The target is an antibiotic biosynthesis monooxygenase from Rhodobacterales.

Target sequence: MYARITRYQIKSGHIDAAKAQAEAMKADIMALPGIKRFVNAIRDDGSGYIVTLVSSQAEAEASLPRVREIWGKMAEHLDGMPTPEGFDVVAQWENT

Starting nanobody, numbered sequentially along the chain: QVQLQESGGGLVQAGGSLRLSCAASRSTDDFLMMNWYRQPPGMQRELVATIAAGGSTNYADSVKGRFTISRDRARNTVYLQMNSLKPEDTGVYYCNAWVFADGTVDLEDYWGQGTQVTVSS

In silico complex, binder last:
């Protein structure tokens, strides 16, 4: 299990539009190779994190052209560069 | 690596026009965003205009309706058309790009050397 964790900042006044655009891309995001989970958390000031869990690093890398296109559609809402980082997932727990 | 080169700065009378160019050393297909900043004399650098990969534009309030950012993909060049120039538009104008590093979603930040714009009254 591999994680891509991305810190971002949304432009002032763009939070609702950014949420709507991200919702519109749900099918494209959830069709990414090996994707298991997508969590997008944001504060009122537009700062936030995306956690994307993928079956393997190889599948996460295979999705990069599509991930670039997804960021291209979000670019107008961004204030500053998003900063993605890669991690090995050492624990994932869930209550149901 | 990406090199950005600005041109088109100079001296112009108030009410005049200039067009700045920012030429990239390679295709801009991997660019997430291209930006124009300016640094007025004795002040901090400020964002002026942005053009996103999808073509959406955004402008600082002080330049809205007077400045237009545009992109020529065939020439790997971004332009800033500056109309109705005012003395307060004087400063060094910098081109900036956010570029995907090869084979990744990591972004890299590239800057040009700047071009001087001087607006006389």
């Amino acid at each position: 299990m591999y994680a891509r964790i991305t810190r971002y900042q949304i432009k002032s006044g763009h939070i609702d539009a950014a949420k709507a655009q991200a919702e519109a891309m749900k099918a494209d995001i959830m069709a990414l190779p090996g994707i298991k989970r997508f969590v997008n958390a944001i504060r009122d000031d537009g700062s936030g994190y995306i956690v994307t869990l993928v079956s393997s690093q190889a599948e996460a890398e295979a999705s990069l052209p599509r991930v670039r296109e997804i960021w291209g559609k979000m670019a107008e809402h961004l204030d500053g560069m998003p900063t993605p980082e890669g991690f090995d997932v050492v624990a994932q727990w869930e209550n149901t | 690596q990406v090199q950005l080169q600005e041109s088109g700065g100079g001296l112009v009378q108030a009410g005049g026009s200039l067009r700045l160019s920012c030429a990239a050393s390679r295709s801009t297909d991997d660019f997430l965003m291209m930006n124009w900043y300016r640094q007025p004399p004795g002040m901090q650098r400020e964002l002026v205009a942005t053009i996103a990969a999808g073509g959406s534009t955004n402008y600082a309030d002080s330049v809205k309706g007077r400045f237009t950012i545009s992109r020529d993909r065939a020439r790997n060049t971004v332009y800033l058309q500056m109309n109705s120039l005012k003395p307060e538009d004087t400063g060094v104008y910098y081109c900036n790009a956010w570029v995907f590093a090869d084979g990744t979603v990591d972004l890299e930040d590239y800057w040009g050397q700047g071009t001087q714009v001087t607006v006389s009254s």

All structures and binding outcomes here are predictions, with no affinity measurements behind them.

## Mutant 1: A52K, W98S

In the nanobody, A52 of CDR2 rests against the target's helical A75, and W98 of CDR3 covers target loop residues G80 and M81. The pair is predicted to weaken binding sharply, leaving no reliable pose. Lysine may crowd a snug spot, while serine gives up a broad hydrophobic face.

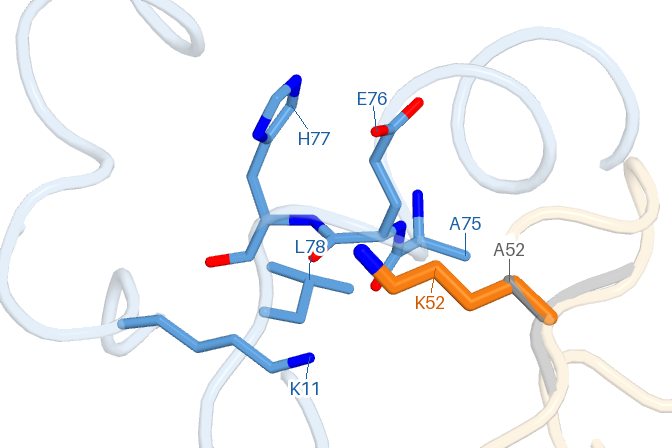
A52K on the baseline pose near target A75 and E76, with the old side chain gray, the new one orange and the target blue. Throughout, dashed lines are the polar contacts of just the one model drawn; the text follows the consensus of the predictions, so the two can differ.

## Mutant 2: A52L, S56R, T104I

Binder A52 meets target A75, S56 hydrogen-bonds to target E76, and T104 makes a backbone hydrogen bond with target R68. Predicted affinity decreases steeply, and the placement becomes uncertain. Arginine might seem a natural partner for E76, but it or leucine could be too long here.

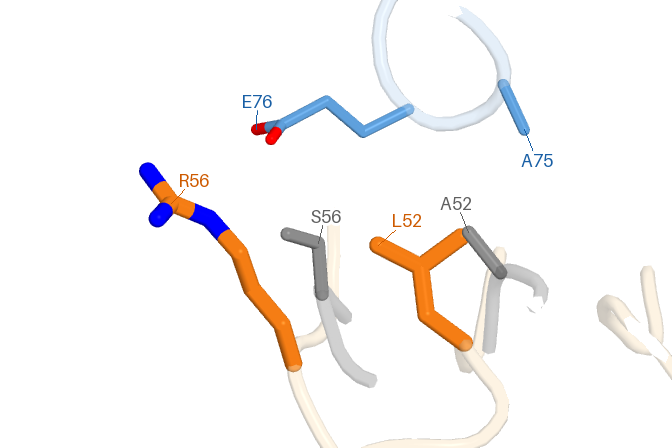
A52L and S56R beside target A75 and E76.

## Mutant 3: M34V, G54L, G103N, T104S

Binder M34 has no consistent target contact, G54 grazes target G72, G103 brushes target L64 and R68, and T104 bonds to R68. The mutant is predicted to bind better and becomes the baseline. L54 now lies against target G72 and K73, S104 keeps the backbone bond, and V34 and N103 add no contacts. Leucine covering the helix surface that glycine leaves exposed is a plausible reason, though it is not tested alone.

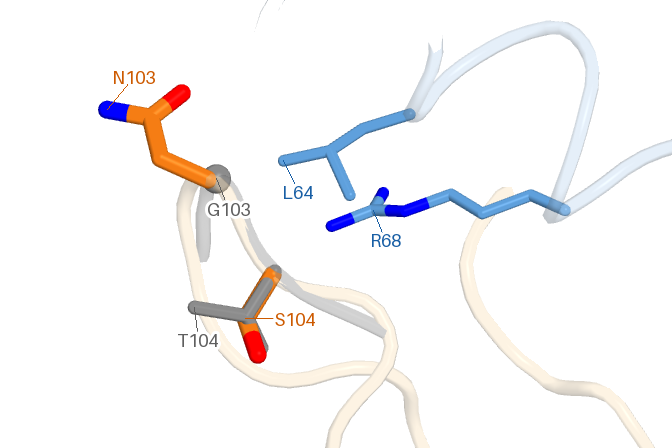
T104S and G103N near target L64 and R68.

## Mutant 4: S56T, F100N, S104E, L107Y

Binder S56 bonds to target E76, F100 and S104 engage target R68, and L107 nestles against target M81 and P82. These substitutions are predicted to impair binding severely, and no convincing complex forms. Losing the phenyl ring beside R68 is one candidate cause, and added bulk at 107 another.

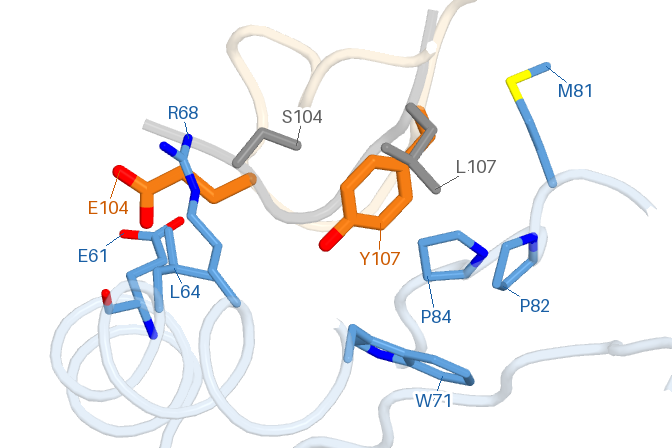
L107Y and S104E on the baseline pose near target L64, R68, M81 and P82.

## Mutant 5: D30S, L32P, A52P, F100V

Binder D30 forms a salt bridge with target R68, which F100 also leans on, while L32 touches target W71 and shares A75 with A52. The mutant underperforms badly in silico, without a dependable pose. Both side-chain partners of R68 change, and the prolines may distort CDR1 and CDR2.

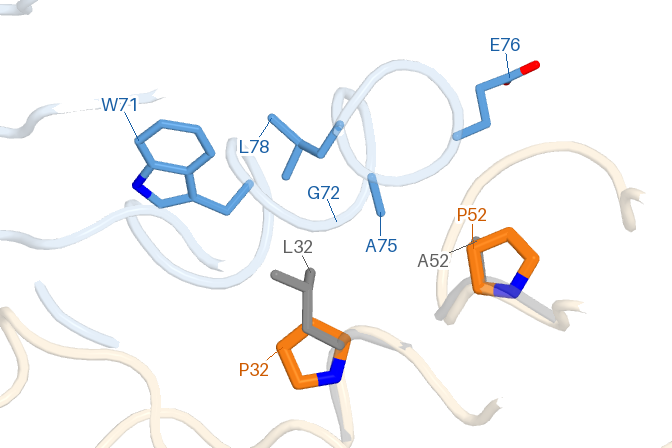
L32P and A52P on the baseline pose near target W71 and A75.

## Mutant 6: L32P, A53K, D109Y

Binder L32 sits against target W71 and A75, A53 skims target G72, and D109 contacts target M81. Binding is predicted to weaken greatly, with the docking unresolved. L32P again accompanies a collapse, but either of the larger side chains could also be responsible.

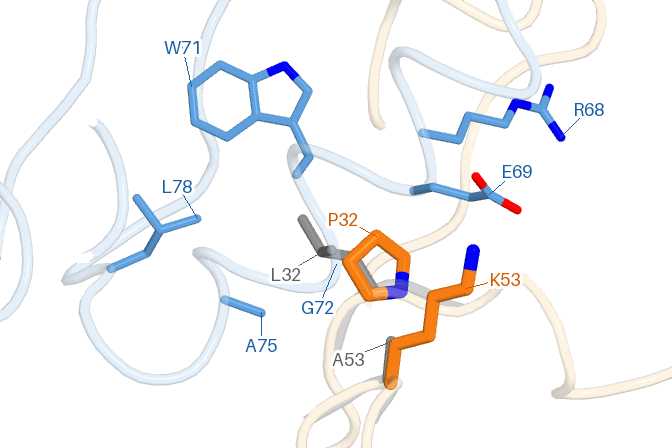
L32P and A53K on the baseline pose near target W71, G72 and A75.

## Mutant 7: F100E, N103Y

Binder F100 lies along target R68, and N103 only brushes L64 and R68 on the same helix. Predicted affinity decreases heavily, and no trustworthy pose emerges. Glutamate complements arginine's charge, but probably cannot replace a ring's flat contact with it. The tyrosine may contribute too.

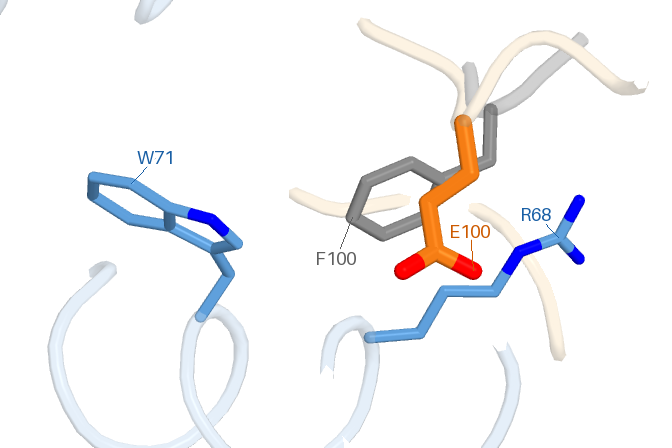
F100E on the baseline pose beside target R68 and W71.

## Mutant 8: S104R, V105I

Binder S104 makes its backbone bond with target R68, and V105 fits among target L64, V67 and P84. This mutant is predicted to bind much worse, and the nanobody moves. R104 loses the bond and just reaches L64, while I105 meets target R4 and E85 instead.

Binder D29 gains a backbone bond to R68, and W98 and F100 reach target P82 and L64 respectively, but L32 and A52 leave A75 and S56 loses its bond to E76. Repulsion from R68, or crowding at 105, may displace the whole binding face.

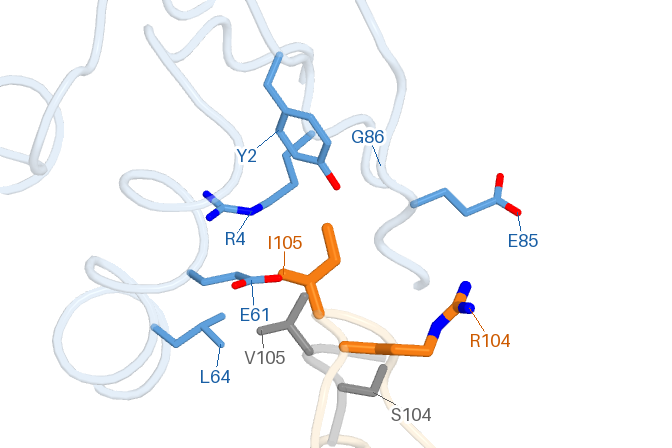
V105I and S104R near target R4, L64 and E85, with the old binder overlaid on the new pose.

## Mutant 9: D30E, L54K

Binder D30 pairs with target R68, and L54 covers target G72 and K73. The substitutions are predicted to impair binding strongly, leaving the pose in doubt. D30E preserves charge, so lysine beside the positive K73 is the more obvious suspect, although glutamate's extra length could matter.

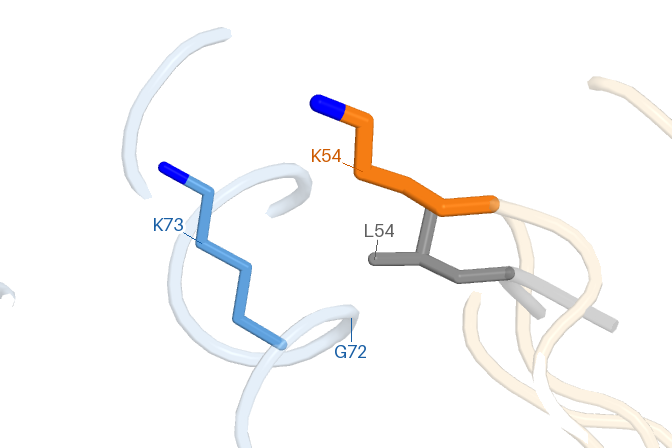
L54K beside target G72 and K73.

## Mutant 10: F100Q, D106F

Binder F100 rests on target R68, while D106 lies at the edge of target P84. The mutant underperforms by a wide margin in silico and docks differently. Q100 makes a backbone bond with R68, F106 meets target E85, and binder W98, V105 and L107 reach target P82, R4 and P84 respectively. These gains apparently cannot offset losing the D30 salt bridge and the hold of L32 and A52 on target A75.

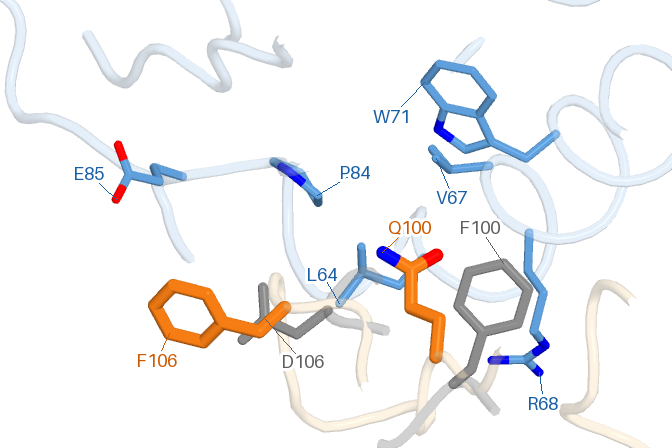
F100Q and D106F near target R68, P84 and E85.

## Mutant 11: D102E, D106A, E108K

These CDR3 residues are peripheral: D102 grazes target R68, D106 target P84, and E108 target M81. Predicted affinity increases, and all three substitutions are carried forward. The new side chains stay just as marginal, so contacts do not explain the gain. A less negative loop may help.

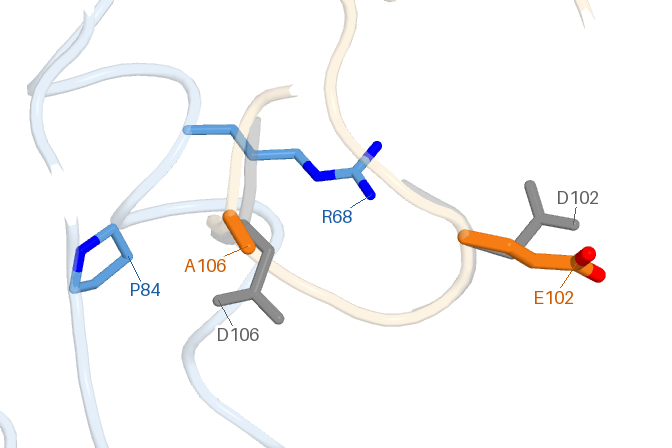
D102E and D106A near target R68 and P84.

## Mutant 12: D30T, F100L, S104Y, L107R

In this baseline, binder D30 only skims target R68, while F100 and S104 still engage it and L107 meets target M81 and P82. The mutant is predicted to bind far worse, with no settled placement. Arginine seems ill suited to the nonpolar patch at 107, though the changes around R68 could suffice.

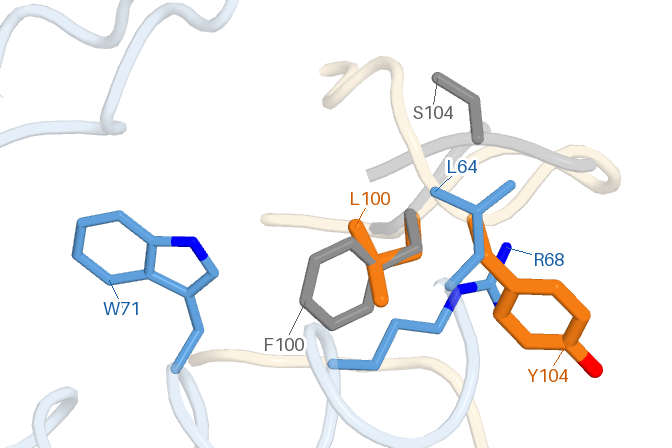
S104Y and F100L on the baseline pose near target L64, R68 and W71.

## Mutant 13: F100W, N103G, L107F, K108E

Binder F100 contacts target R68 and L107 target M81 and P82, while N103 and K108 sit at the fringe. The set is predicted to weaken binding greatly. Yet contacts spread: W100 adds target L64 and V67, F107 adds target W71 and P84, binder L32 and W98 reach P82, and V105 reaches E85. G103 drops out of contact, and E108 remains marginal.

However, binder A101 and S104 lose their backbone bonds to R68, and V105 leaves target V67. The bigger rings may prop CDR3 away from the helix, though undoing earlier substitutions at 103 and 108 could also cost.

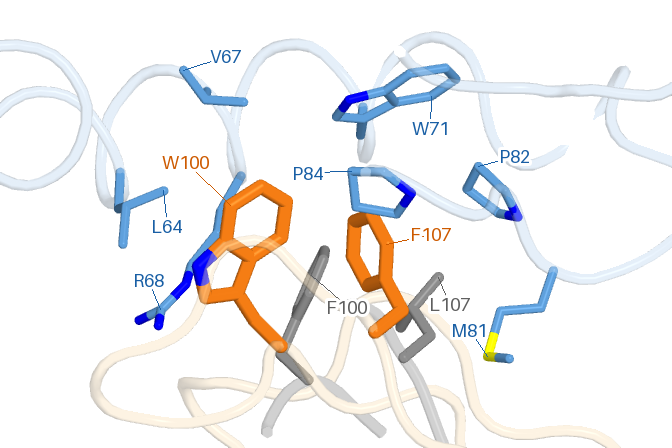
L107F and F100W among target L64, V67, R68, W71, M81, P82 and P84.

## Mutant 14: V105R, A106T, L107F

Binder V105 occupies the patch formed by target L64, V67 and P84, A106 borders it, and L107 lies on target M81 and P82. Predicted affinity decreases drastically, with no credible pose. Since F107 still docked in the previous mutant, suspicion falls on the charged arginine in valine's hydrophobic seat.

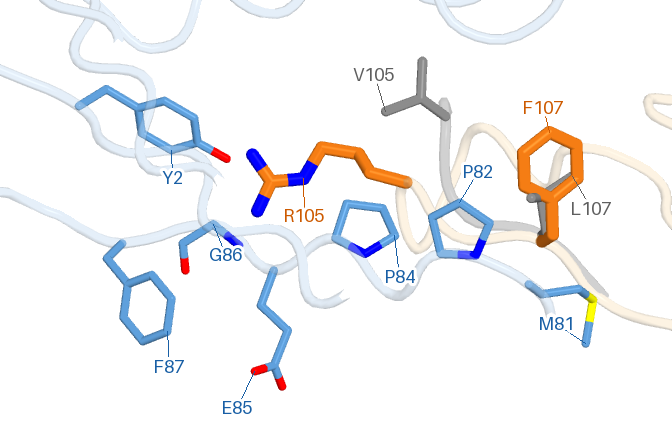
V105R and L107F on the baseline pose near target M81, P82, P84 and E85.

## Mutant 15: L54G, L107A

Binder L54 covers target G72 and K73, and L107 covers target M81 and P82. Trimming both is predicted to impair binding severely, and the pose becomes indeterminate. The starting design docks with G54, which suggests that lost hydrophobic contact at 107 matters more.

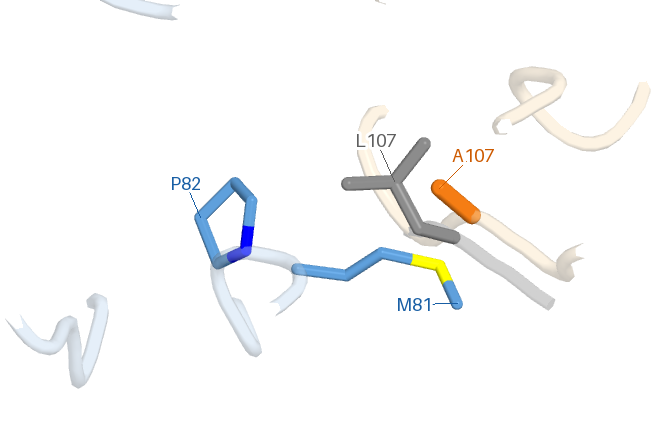
L107A beside target M81 and P82.

## Mutant 16: L54M, W98F, K108R

Binder L54 meets target G72 and K73, W98 here spans target L78, G80 and M81, and K108 grazes M81. The mutant heavily underperforms in silico and lacks a reliable pose. Each substitution is conservative, but phenylalanine may be too small to span the loop as tryptophan does.

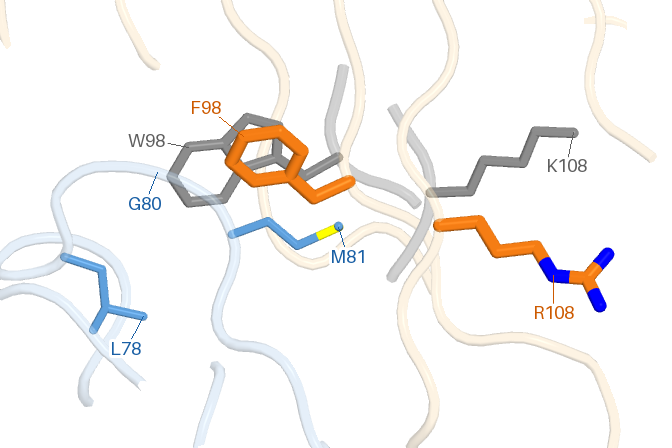
W98F and K108R near target L78, G80 and M81.

## Mutant 17: A101Q, A106K

Binder A101 bonds to target R68 through its backbone, and A106 lightly touches target P84. The pair is predicted to strengthen binding and joins the baseline. Q101 keeps the bond, which needs no particular side chain, and K106 stays peripheral. The contacts offer no explanation, though CDR3 again becomes less negative.

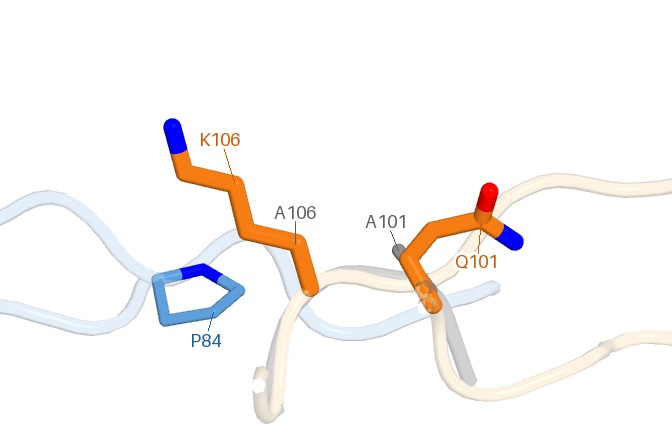
A101Q and A106K, with target P84.

## Mutant 18: M33W, D109Y

Binder M33 touches target A75, and D109 touches target M81. This mutant is predicted to bind much worse, with its docking uncertain. Either ring could overfill the space between the target's helix and the following loop.

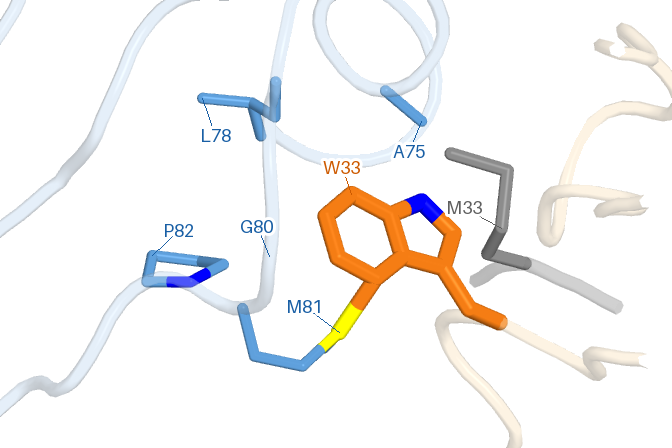
M33W near target A75, L78 and M81.

## Mutant 19: L54Y, N103Q, K108L

Binder L54 rests on target G72 and K73, N103 brushes target L64 and R68, and K108 skims target M81. Predicted affinity decreases substantially. Y54 keeps leucine's contacts and adds target E69, Q103 grazes target E61 and L64, and L108 stays marginal. Binder W98 gains target P82, but V105 loses target V67. That slip, or the lost positive charge, may contribute, though neither clearly explains so large a drop.

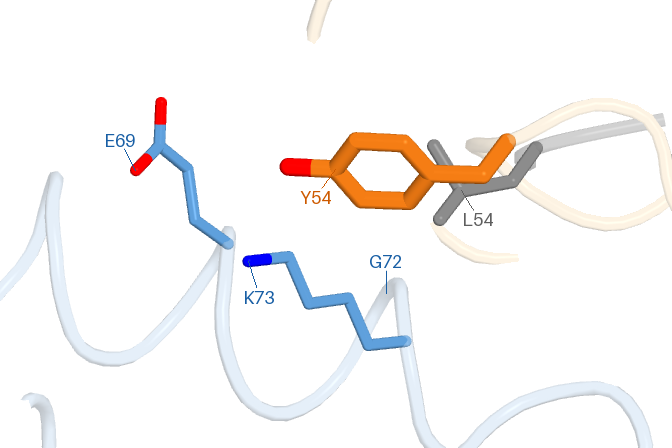
L54Y beside target E69, G72 and K73.

## What the predictions favor

The best design is mutant 17, which is predicted to bind far better than the start, in a confidently modelled complex. It carries M34V, G54L, A101Q, D102E, G103N, T104S, D106K and E108K.

Final sequence: QVQLQESGGGLVQAGGSLRLSCAASRSTDDFLMVNWYRQPPGMQRELVATIAALGSTNYADSVKGRFTISRDRARNTVYLQMNSLKPEDTGVYYCNAWVFQENSVKLKDYWGQGTQVTVSS

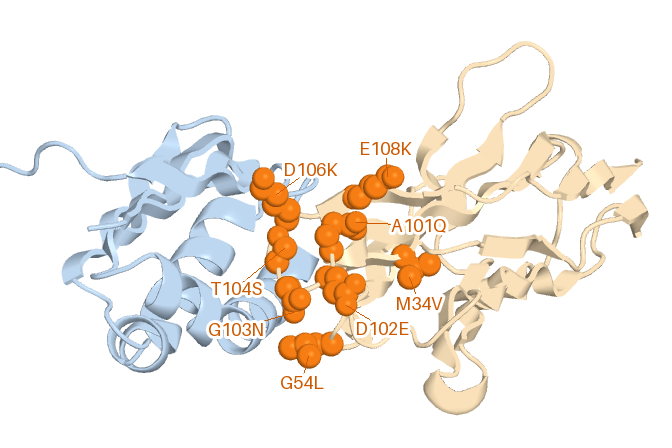
The final complex, with the target pale blue, the binder pale orange and side chains that differ from the start as orange spheres.

The predictions favor a close fit along the target's helix from L64 to E76 and the loop beyond it. Target R68 is best served by an aromatic F100 and backbone bonds from binder positions 101 and 104, with a small side chain at 104. Around target W71 and A75, the binder keeps nonpolar L32 and M33 and a small A52. Leucine at 54 covers target G72 and K73, and a short hydroxyl at 56 bonds to target E76.

In CDR3, the favored residues are a compact valine at 105 for target L64, V67 and P84, tryptophan at 98 for target G80 and M81, and leucine at 107 for target M81 and P82, with D109 alongside M81. The rim has more freedom, accepting lysines at 106 and 108.

Because substitutions always come in groups, individual preferences remain inferences. Taken together, the predictions argue against shrinking or charging the hydrophobic anchors, adding prolines to CDR1 or CDR2, and gaining contact area at the expense of the bonds to R68 or the grip on A75.